Designing a nanobody against a DUF2171 domain-containing protein

The target was a DUF2171 domain-containing protein from Chloroflexota.

Target sequence: MRESNQVMEEKIMVDGRIHLPKPNPAPQEIQRGMKVMSSDGREVGFVAAVIIQKETDSVTHILLGHIPVTPDYRRIPVTLVENVDEDTVFLNIIHQAVDKLAVHQPD

Starting nanobody, numbered sequentially along the chain: QVQLQESGGGLVQAGGSLRLSCAASGNTISDFILGWYRQAPGKEREFVAGILGRATADADSVKGRFTISRDNAKNTVYLQMNSLKPEDTAVYYCAAERPLSRDAYWGQGTQVTVSS

Backbone model:
Amino acid sequence: MRESNQVMEEKIMVDGRIHLPKPNPAPQEIQRGMKVMSSDGREVGFVAAVIIQKETDSVTHILLGHIPVTPDYRRIPVTLVENVDEDTVFLNIIHQAVDKLAVHQPD
Amino acid sequence: QVQLQESGGGLVQAGGSLRLSCAASGNTISDFILGWYRQAPGKEREFVAGILGRATADADSVKGRFTISRDNAKNTVYLQMNSLKPEDTAVYYCAAERPLSRDAYWGQGTQVTVSS
């Protein structure tokens, strides 16, 4: 049986406020430049962009960036977001687990 | 394309303060991490501080003494340098680095010399 050859079409959003599709707690908005905190209280990076699946117009991931810049941007599934406040995205995983997330492939 | 122009460097006594400015022109810079790096003679260039949106970071060696900020209306980033030490002597470079790309732009540098 052959695996699907379809390339999921994704849109990278860097501007504006983006609603997370979280059923509980209530949906929250994110934007580029917000801090990202692990569940063990470590600052792991910042929101560099948001990934939207074009067919569904659904937010699927946050792209995690670092200051200073590093070449690797981690893809954080929105299911790993515990909570969002005005300045910060809080994850439900510890910082070591963030290092195991898939790296975004821009090409 | 982004062009960066540093200013505000100079000679200052230990314990003093300086404010560096970096004026950016060209494309919209809101997408860029704006930051400061420094290089002392015989040493590698090192990160000092950077800013994008509400996110900031600074090197441990300057934490609590240097503050990065930006004025979006003027397309300018600032480095407020307080409690300066002779080991802060370096050429300070402004940089603009676009996330999710290899775009990076550098200023020509401004000399900061801290005398004891």

All structures and binding outcomes below were predicted by computation, and none was measured in an assay.

The first step was Leu52→Thr/Arg54→Lys/Ala55→Met, in the binder's CDR2. Leu52 had rested on target Arg32 and Phe46. Arg54 had formed salt bridges with target Glu86 and Asp87, Ala55 had touched target Phe46, and both had made backbone hydrogen bonds to target Gly33. Predicted binding weakened relative to the parent sequence, here the starting design, which was kept. Thr52 and Met55 both met target Phe46 and Ile67, and Lys54 still paired with Asp87, but both bonds to Gly33 were gone. Poorer backbone pairing may have outweighed the new packing.

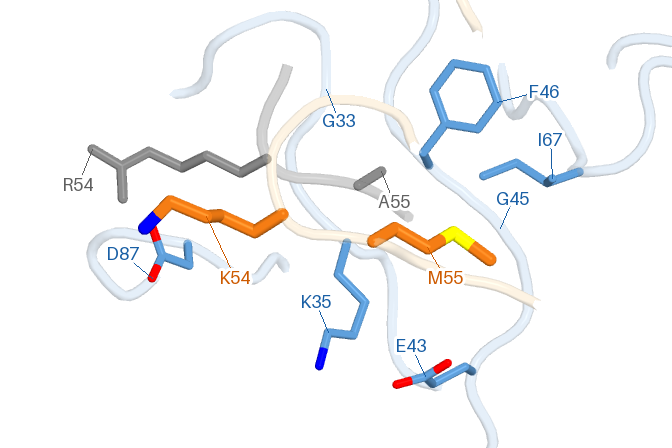
Ala55→Met and Arg54→Lys near target Gly33, Phe46, Ile67 and Asp87, with old side chains in gray, new ones in orange and target residues in blue. Here and below, any dashes link polar atoms that lie close in one sampled model; some don't hold up in repeat predictions, and the text doesn't count them.

The next step was Gly50→Trp/Ala57→Phe/Pro99→Tyr. In CDR2, Gly50 had grazed target Ile67 and Ala57 had leaned on it, while Pro99 in CDR3 had lain against target Tyr73. According to the prediction, the substitutions made the binder far worse at holding the target, and they were dropped. No reliable complex emerged. Three new aromatic rings plausibly overfilled the interface.

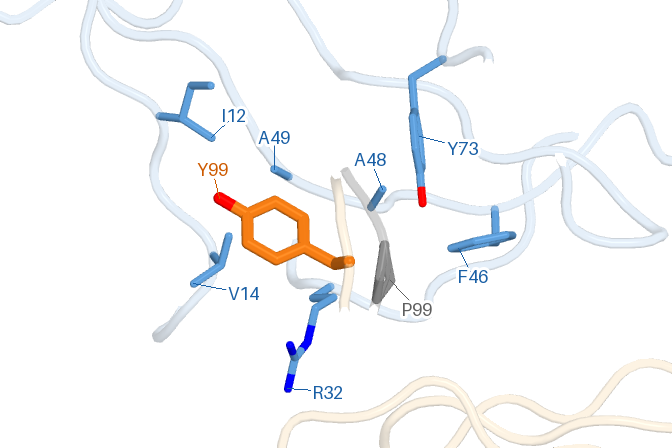
Pro99→Tyr near target Arg32, Phe46, Ala48 and Tyr73.

Ile33→Ser/Arg54→Gly followed. Ile33, in CDR1, had sat against target Phe46, Ile67 and Val69, and Arg54 had bonded to target Gly33, Glu86 and Asp87. The variant lost predicted affinity and was set aside. Ser33 only brushed target Val69, Gly54 made none of arginine's bonds, and binder Asp31 lost its salt bridge to target Arg32. A small polar side chain probably covered the hydrophobic patch poorly, although either substitution could have caused the loss.

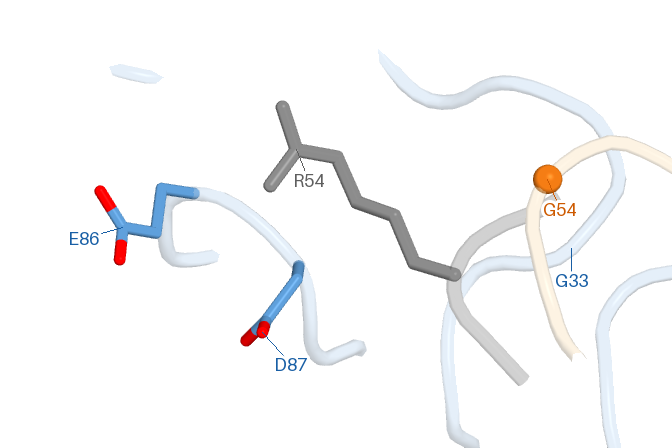
Arg54→Gly near target Gly33, Glu86 and Asp87.

Ile51→Tyr/Gly53→Ser altered two CDR2 residues that had made only slight contact, with target Ile67 and Gly33 respectively. Computed binding fell far below that of the parent sequence, which stayed in place. The variant could not be placed with confidence, and such faint original contacts did not explain why.

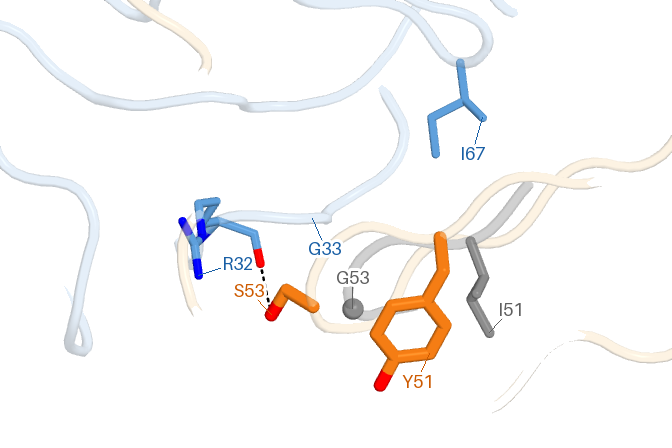
Gly53→Ser and Ile51→Tyr near target Arg32, Gly33 and Ile67.

In Asp31→Gly/Gly50→Leu, the CDR1 aspartate had paired with target Arg32 while lying near the like charge of target Asp15, and Gly50 had skimmed target Ile67. The prediction made this binder much worse at holding the target, and it was discarded. No dependable binding mode was found. The missing salt bridge, crowding at position 50, or both may have been responsible.

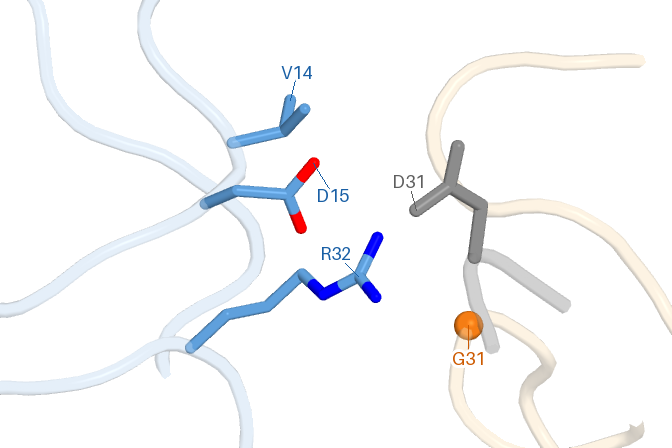
Asp31→Gly near target Val14, Asp15 and Arg32.

The next step was Ile33→Val/Gly53→Ala/Pro99→Val. Ile33 had covered target Phe46, Ile67 and Val69, Gly53 had just reached target Gly33, and Pro99 had met target Tyr73. This variant gained predicted affinity and became the parent sequence. Val33 kept all of isoleucine's partners, Ala53 settled against target Gly33, and Val99 reached target Arg32, Phe46 and Ala48 as well as Tyr73. Binder Arg54 lost its backbone bond to Gly33. Closer packing by small nonpolar groups was the likely benefit, though no single substitution could be credited.

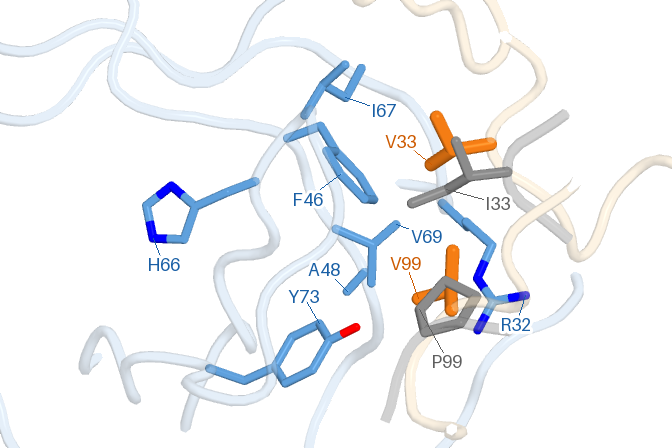
Ile33→Val and Pro99→Val near target Arg32, Phe46, Ala48, Ile67, Val69 and Tyr73.

Leu52→Pro/Arg54→Gln/Val99→Ala replaced the residues resting on target Phe46, on target Asp87, and on the target pocket around Ala48 and Tyr73, respectively. Predicted binding weakened greatly relative to the parent sequence, which was retained. The modelled complex was too uncertain to read. Proline may have distorted CDR2, while alanine offered less surface to the pocket and glutamine no charge to the aspartate.

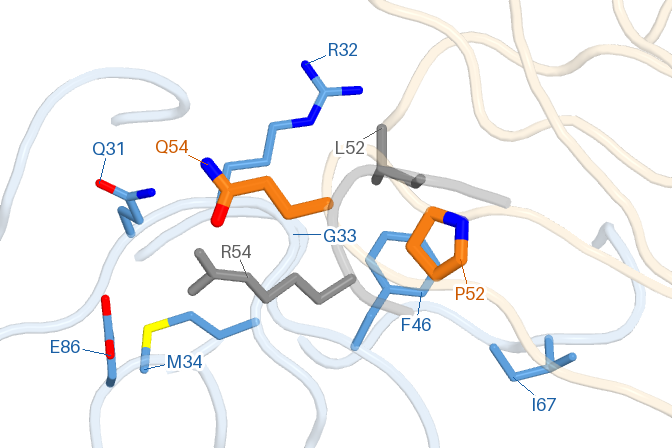
Leu52→Pro and Arg54→Gln near target Arg32, Gly33, Phe46 and Glu86.

Gly50→Phe/Leu100→Ile came next. Gly50 had lain at the edge of target Ile67. Leu100, in CDR3, had contacted target Leu63 and Tyr73 and made a backbone hydrogen bond to the latter. According to the prediction, the binder became far worse at holding the target, and the pair was dropped. With no trustworthy structure to inspect, bulk at position 50 was again a suspect, but isoleucine's different branching could not be excluded.

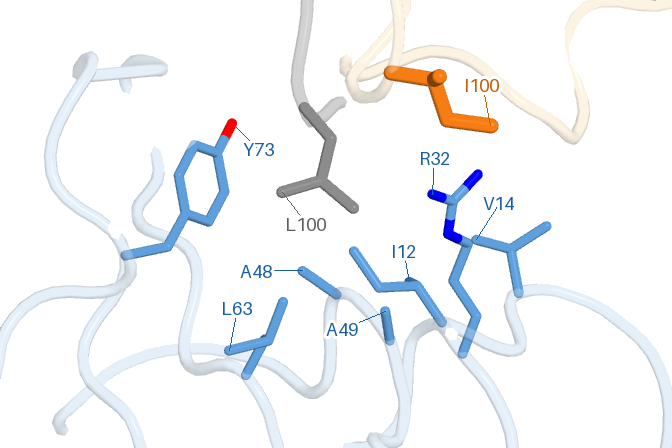
Leu100→Ile near target Ile12, Leu63 and Tyr73, with the variant laid onto the earlier design's pose.

In Gly50→Tyr/Thr56→His, both original CDR2 residues had lightly touched target Ile67, and Thr56 had also brushed target Glu43. The variant lost a great deal of predicted affinity and was not kept. It too lacked a credible docked structure. Tryptophan, leucine, phenylalanine and tyrosine at position 50 had now all accompanied this result, suggesting little room there, although none was tested alone.

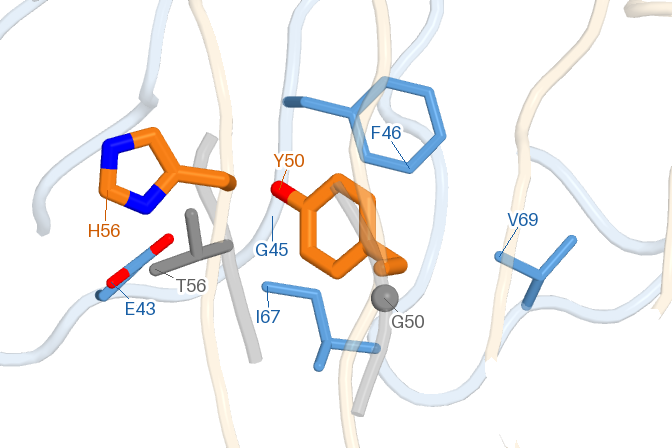
Gly50→Tyr and Thr56→His near target Glu43, Phe46 and Ile67.

Thr28→Asn/Arg102→Pro changed a CDR1 residue and a CDR3 residue, neither of which had touched the target consistently. Predicted binding improved relative to the parent sequence, and both substitutions were carried forward. The new residues also stayed clear of the target, and binder Val99 lost contact with target Arg32, so the contacts did not explain the gain. Proline restricts a backbone and might have steadied CDR3, but that was conjecture.

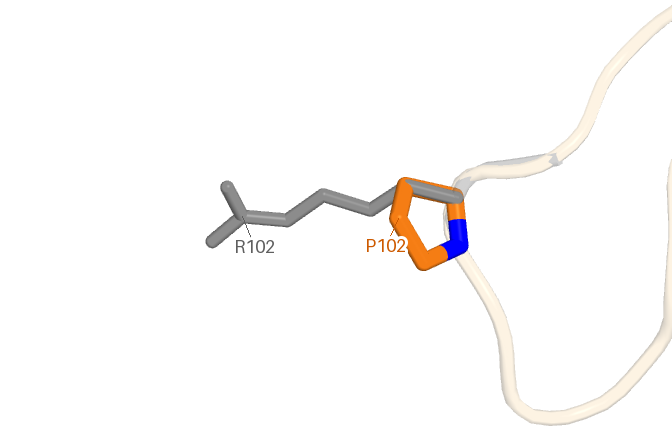
Arg102→Pro, with no target residue close enough to be drawn.

The following step was Thr56→Leu/Ala57→Phe. Thr56 had skirted target Glu43 and Ile67, and Ala57 had rested on Ile67. The modelled binder was worse at holding the target, so the parent sequence stood. Leu56 made a backbone hydrogen bond to target Lys35, and Phe57 lay across Lys35, Phe46 and Ile67. However, binder Ser30, Ala53 and Arg54 lost their contacts with target Arg32, Gly33 and Asp87, respectively. The larger side chains apparently won new contacts by displacing existing ones.

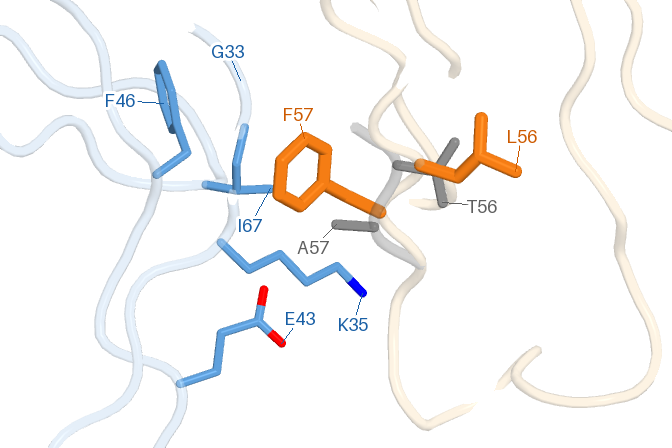
Ala57→Phe and Thr56→Leu near target Lys35, Glu43, Phe46 and Ile67, with the old binder laid onto the new pose.

Ser30→Asp changed a CDR1 residue that had made a backbone hydrogen bond with target Arg32. The variant roughly kept its predicted affinity and was not adopted. Asp30 only grazed the arginine, while binder Arg54 regained its backbone bond to target Gly33. The added negative charge formed no salt bridge, which probably limited its value.

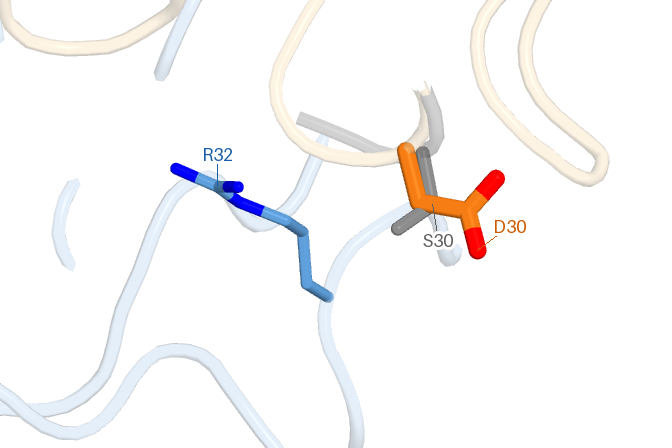
Ser30→Asp beside target Arg32.

Ser30→Ala replaced the same serine, hydrogen-bonded to target Arg32. Computed binding was essentially unchanged relative to the parent sequence, which remained. Alanine also made only glancing contact with the arginine. Since both replacements gave up the bond without evident cost, it seemed to contribute little.

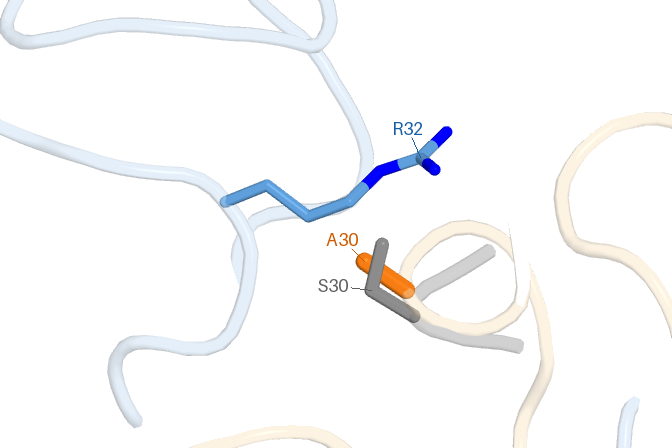
Ser30→Ala beside target Arg32.

In Asp31→Tyr/Ile51→Met/Ala55→Val, Asp31 had formed the salt bridge with target Arg32, Ile51 had skimmed target Ile67, and Ala55 had touched target Phe46 and bonded to the backbone of Gly33. The prediction made the binder worse at holding the target, and the set was dropped. Tyr31 scarcely reached Arg32, Met51 remained marginal, and Val55 met target Lys35 and Phe46 but lost the backbone bond. Binder Val99 also left target Tyr73. Losing two polar anchors was a plausible cause.

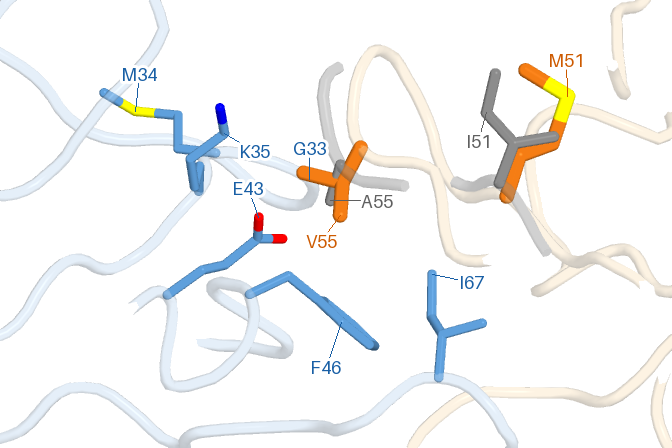
Ala55→Val and Ile51→Met near target Gly33, Lys35, Phe46 and Ile67.

Leu52→Ile/Arg98→Thr followed. Leu52 had lain on target Gly33 and Phe46, and Arg98 in CDR3 had been at the fringe of target Val69 and Tyr73. The variant lost much of its predicted affinity and was discarded. Its placement on the target was unresolved. Branching next to the backbone may suit position 52 poorly, as threonine had also hinted, but Arg98 might instead have been supporting CDR3.

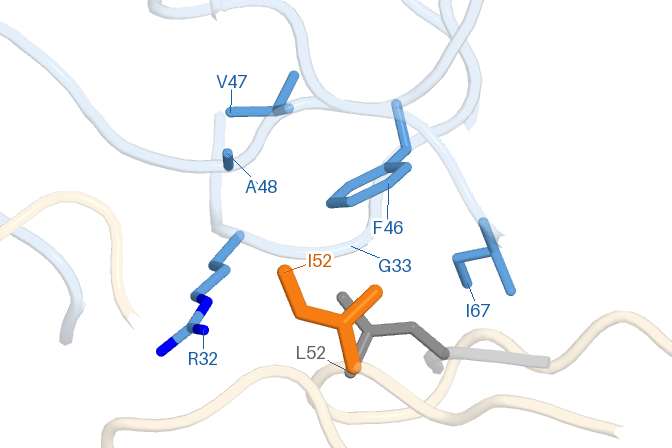
Leu52→Ile near target Arg32, Gly33 and Phe46.

The next step was Val33→Leu/Leu52→Pro/Val99→Ile. All three original residues had touched target Phe46, with Val33 also covering Ile67 and Val69, Leu52 meeting Gly33, and Val99 meeting Ala48 and Tyr73. Predicted binding dropped far below that of the parent sequence, which was kept. No convincing complex formed, as in the earlier variant carrying Pro52. The proline was thus a reasonable suspect, leaving the other two substitutions hard to judge.

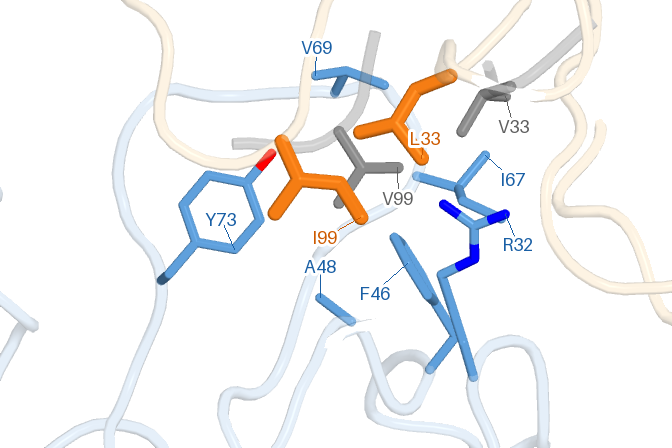
Val99→Ile and Val33→Leu near target Phe46, Ala48, Ile67, Val69 and Tyr73.

Leu52→Phe was then made alone, replacing the leucine that lay on target Gly33 and Phe46. According to the prediction, it made the binder better at holding the target, and the variant became the parent sequence. Phe52 kept both contacts and added target Arg32. Binder Arg54 regained its backbone bond to Gly33 and Val99 touched Arg32 again, while Ser30 lost its bond to that arginine. A flat ring probably suited a surface formed by an exposed glycine, an aromatic neighbour and an arginine side chain.

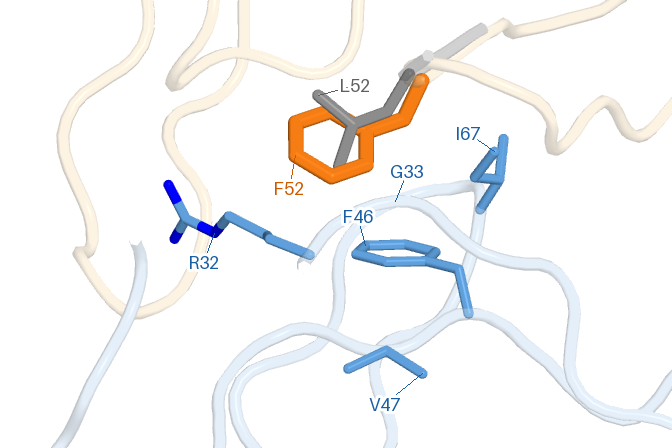
Leu52→Phe near target Arg32, Gly33 and Phe46.

Arg54→Lys changed a residue that now bonded to the backbone of target Gly33, leaned on Met34 and Asp87, and formed a salt bridge with Asp87. The variant kept about the same predicted affinity, and arginine was retained. Lys54 preserved the backbone bond and still touched Asp87, but lost the salt bridge and Met34, while binder Val99 slipped off target Tyr73. The salt bridge therefore appeared dispensable, and lysine alone was unlikely to explain the loss in the first step.

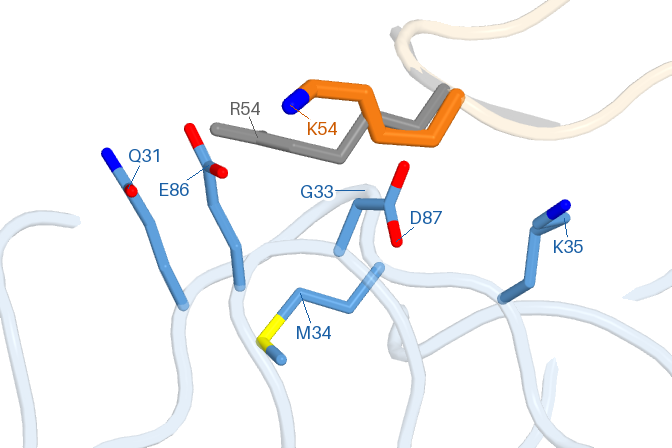
Arg54→Lys near target Gly33, Met34, Glu86 and Asp87.

In Leu100→Met, the leucine had rested on target Tyr73 and made a backbone hydrogen bond to it. Predicted binding was about unchanged relative to the parent sequence, so leucine stayed. Met100 preserved both interactions and also reached target Ile12, Ala48, Ala49 and Leu63. The wider contact brought no clear benefit, perhaps because ordering a flexible methionine carries a cost.

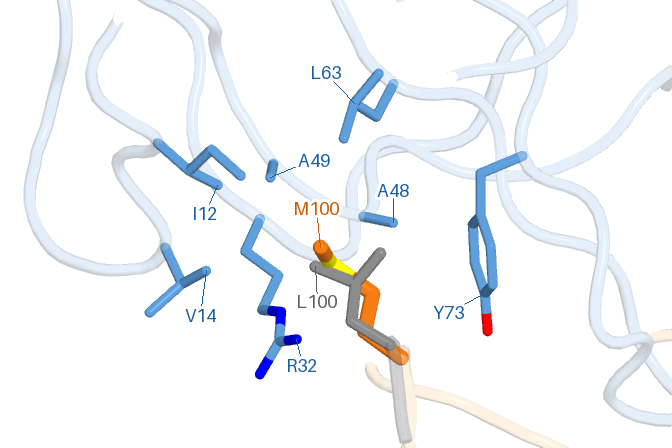
Leu100→Met near target Ile12, Ala48, Ala49, Leu63 and Tyr73.

The best design overall carried Thr28→Asn/Ile33→Val/Leu52→Phe/Gly53→Ala/Pro99→Val/Arg102→Pro. It was predicted to bind far better than the starting nanobody, with a confidently modelled interface.

Final sequence: QVQLQESGGGLVQAGGSLRLSCAASGNNISDFVLGWYRQAPGKEREFVAGIFARATADADSVKGRFTISRDNAKNTVYLQMNSLKPEDTAVYYCAAERVLSPDAYWGQGTQVTVSS

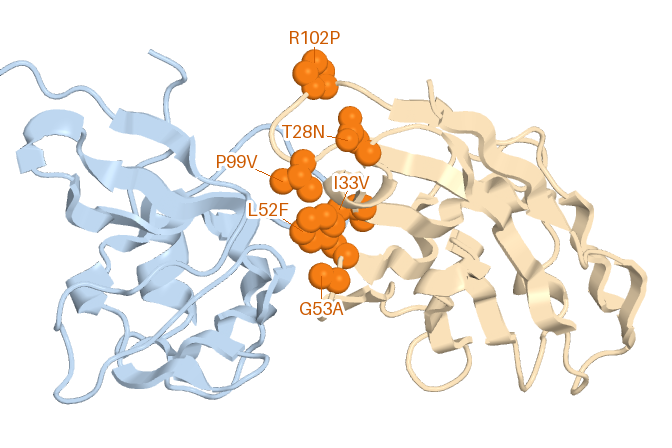
The final complex, with the target in pale blue, the binder in pale orange and the side chains that differ from the start as orange spheres.

The predictions favored a binder that closely covered the target's hydrophobic surface around Phe46, Ile67, Val69 and Tyr73. Compact nonpolar side chains served at binder positions 33 and 99, alanines at 53, 55 and 57, and leucine or methionine at 100. Framework Phe47 lay on target Ile67 and Pro68, and binder Glu97 on target Val69. The clearest single preference was phenylalanine at 52, across target Arg32, Gly33 and Phe46. Polar support came from binder Asp31 pairing with target Arg32, arginine or lysine at 54 beside target Asp87, and backbone bonds to target Gly33 and Tyr73. Asn28 and Pro102 helped as a pair for reasons the contacts did not reveal, and position 30 was tolerant.

The predictions disfavored large side chains at binder position 50, proline or early branching at 52, added bulk at 55 to 57, serine at 33 and removal of Asp31. Those warnings all came from combined substitutions and were correspondingly less certain.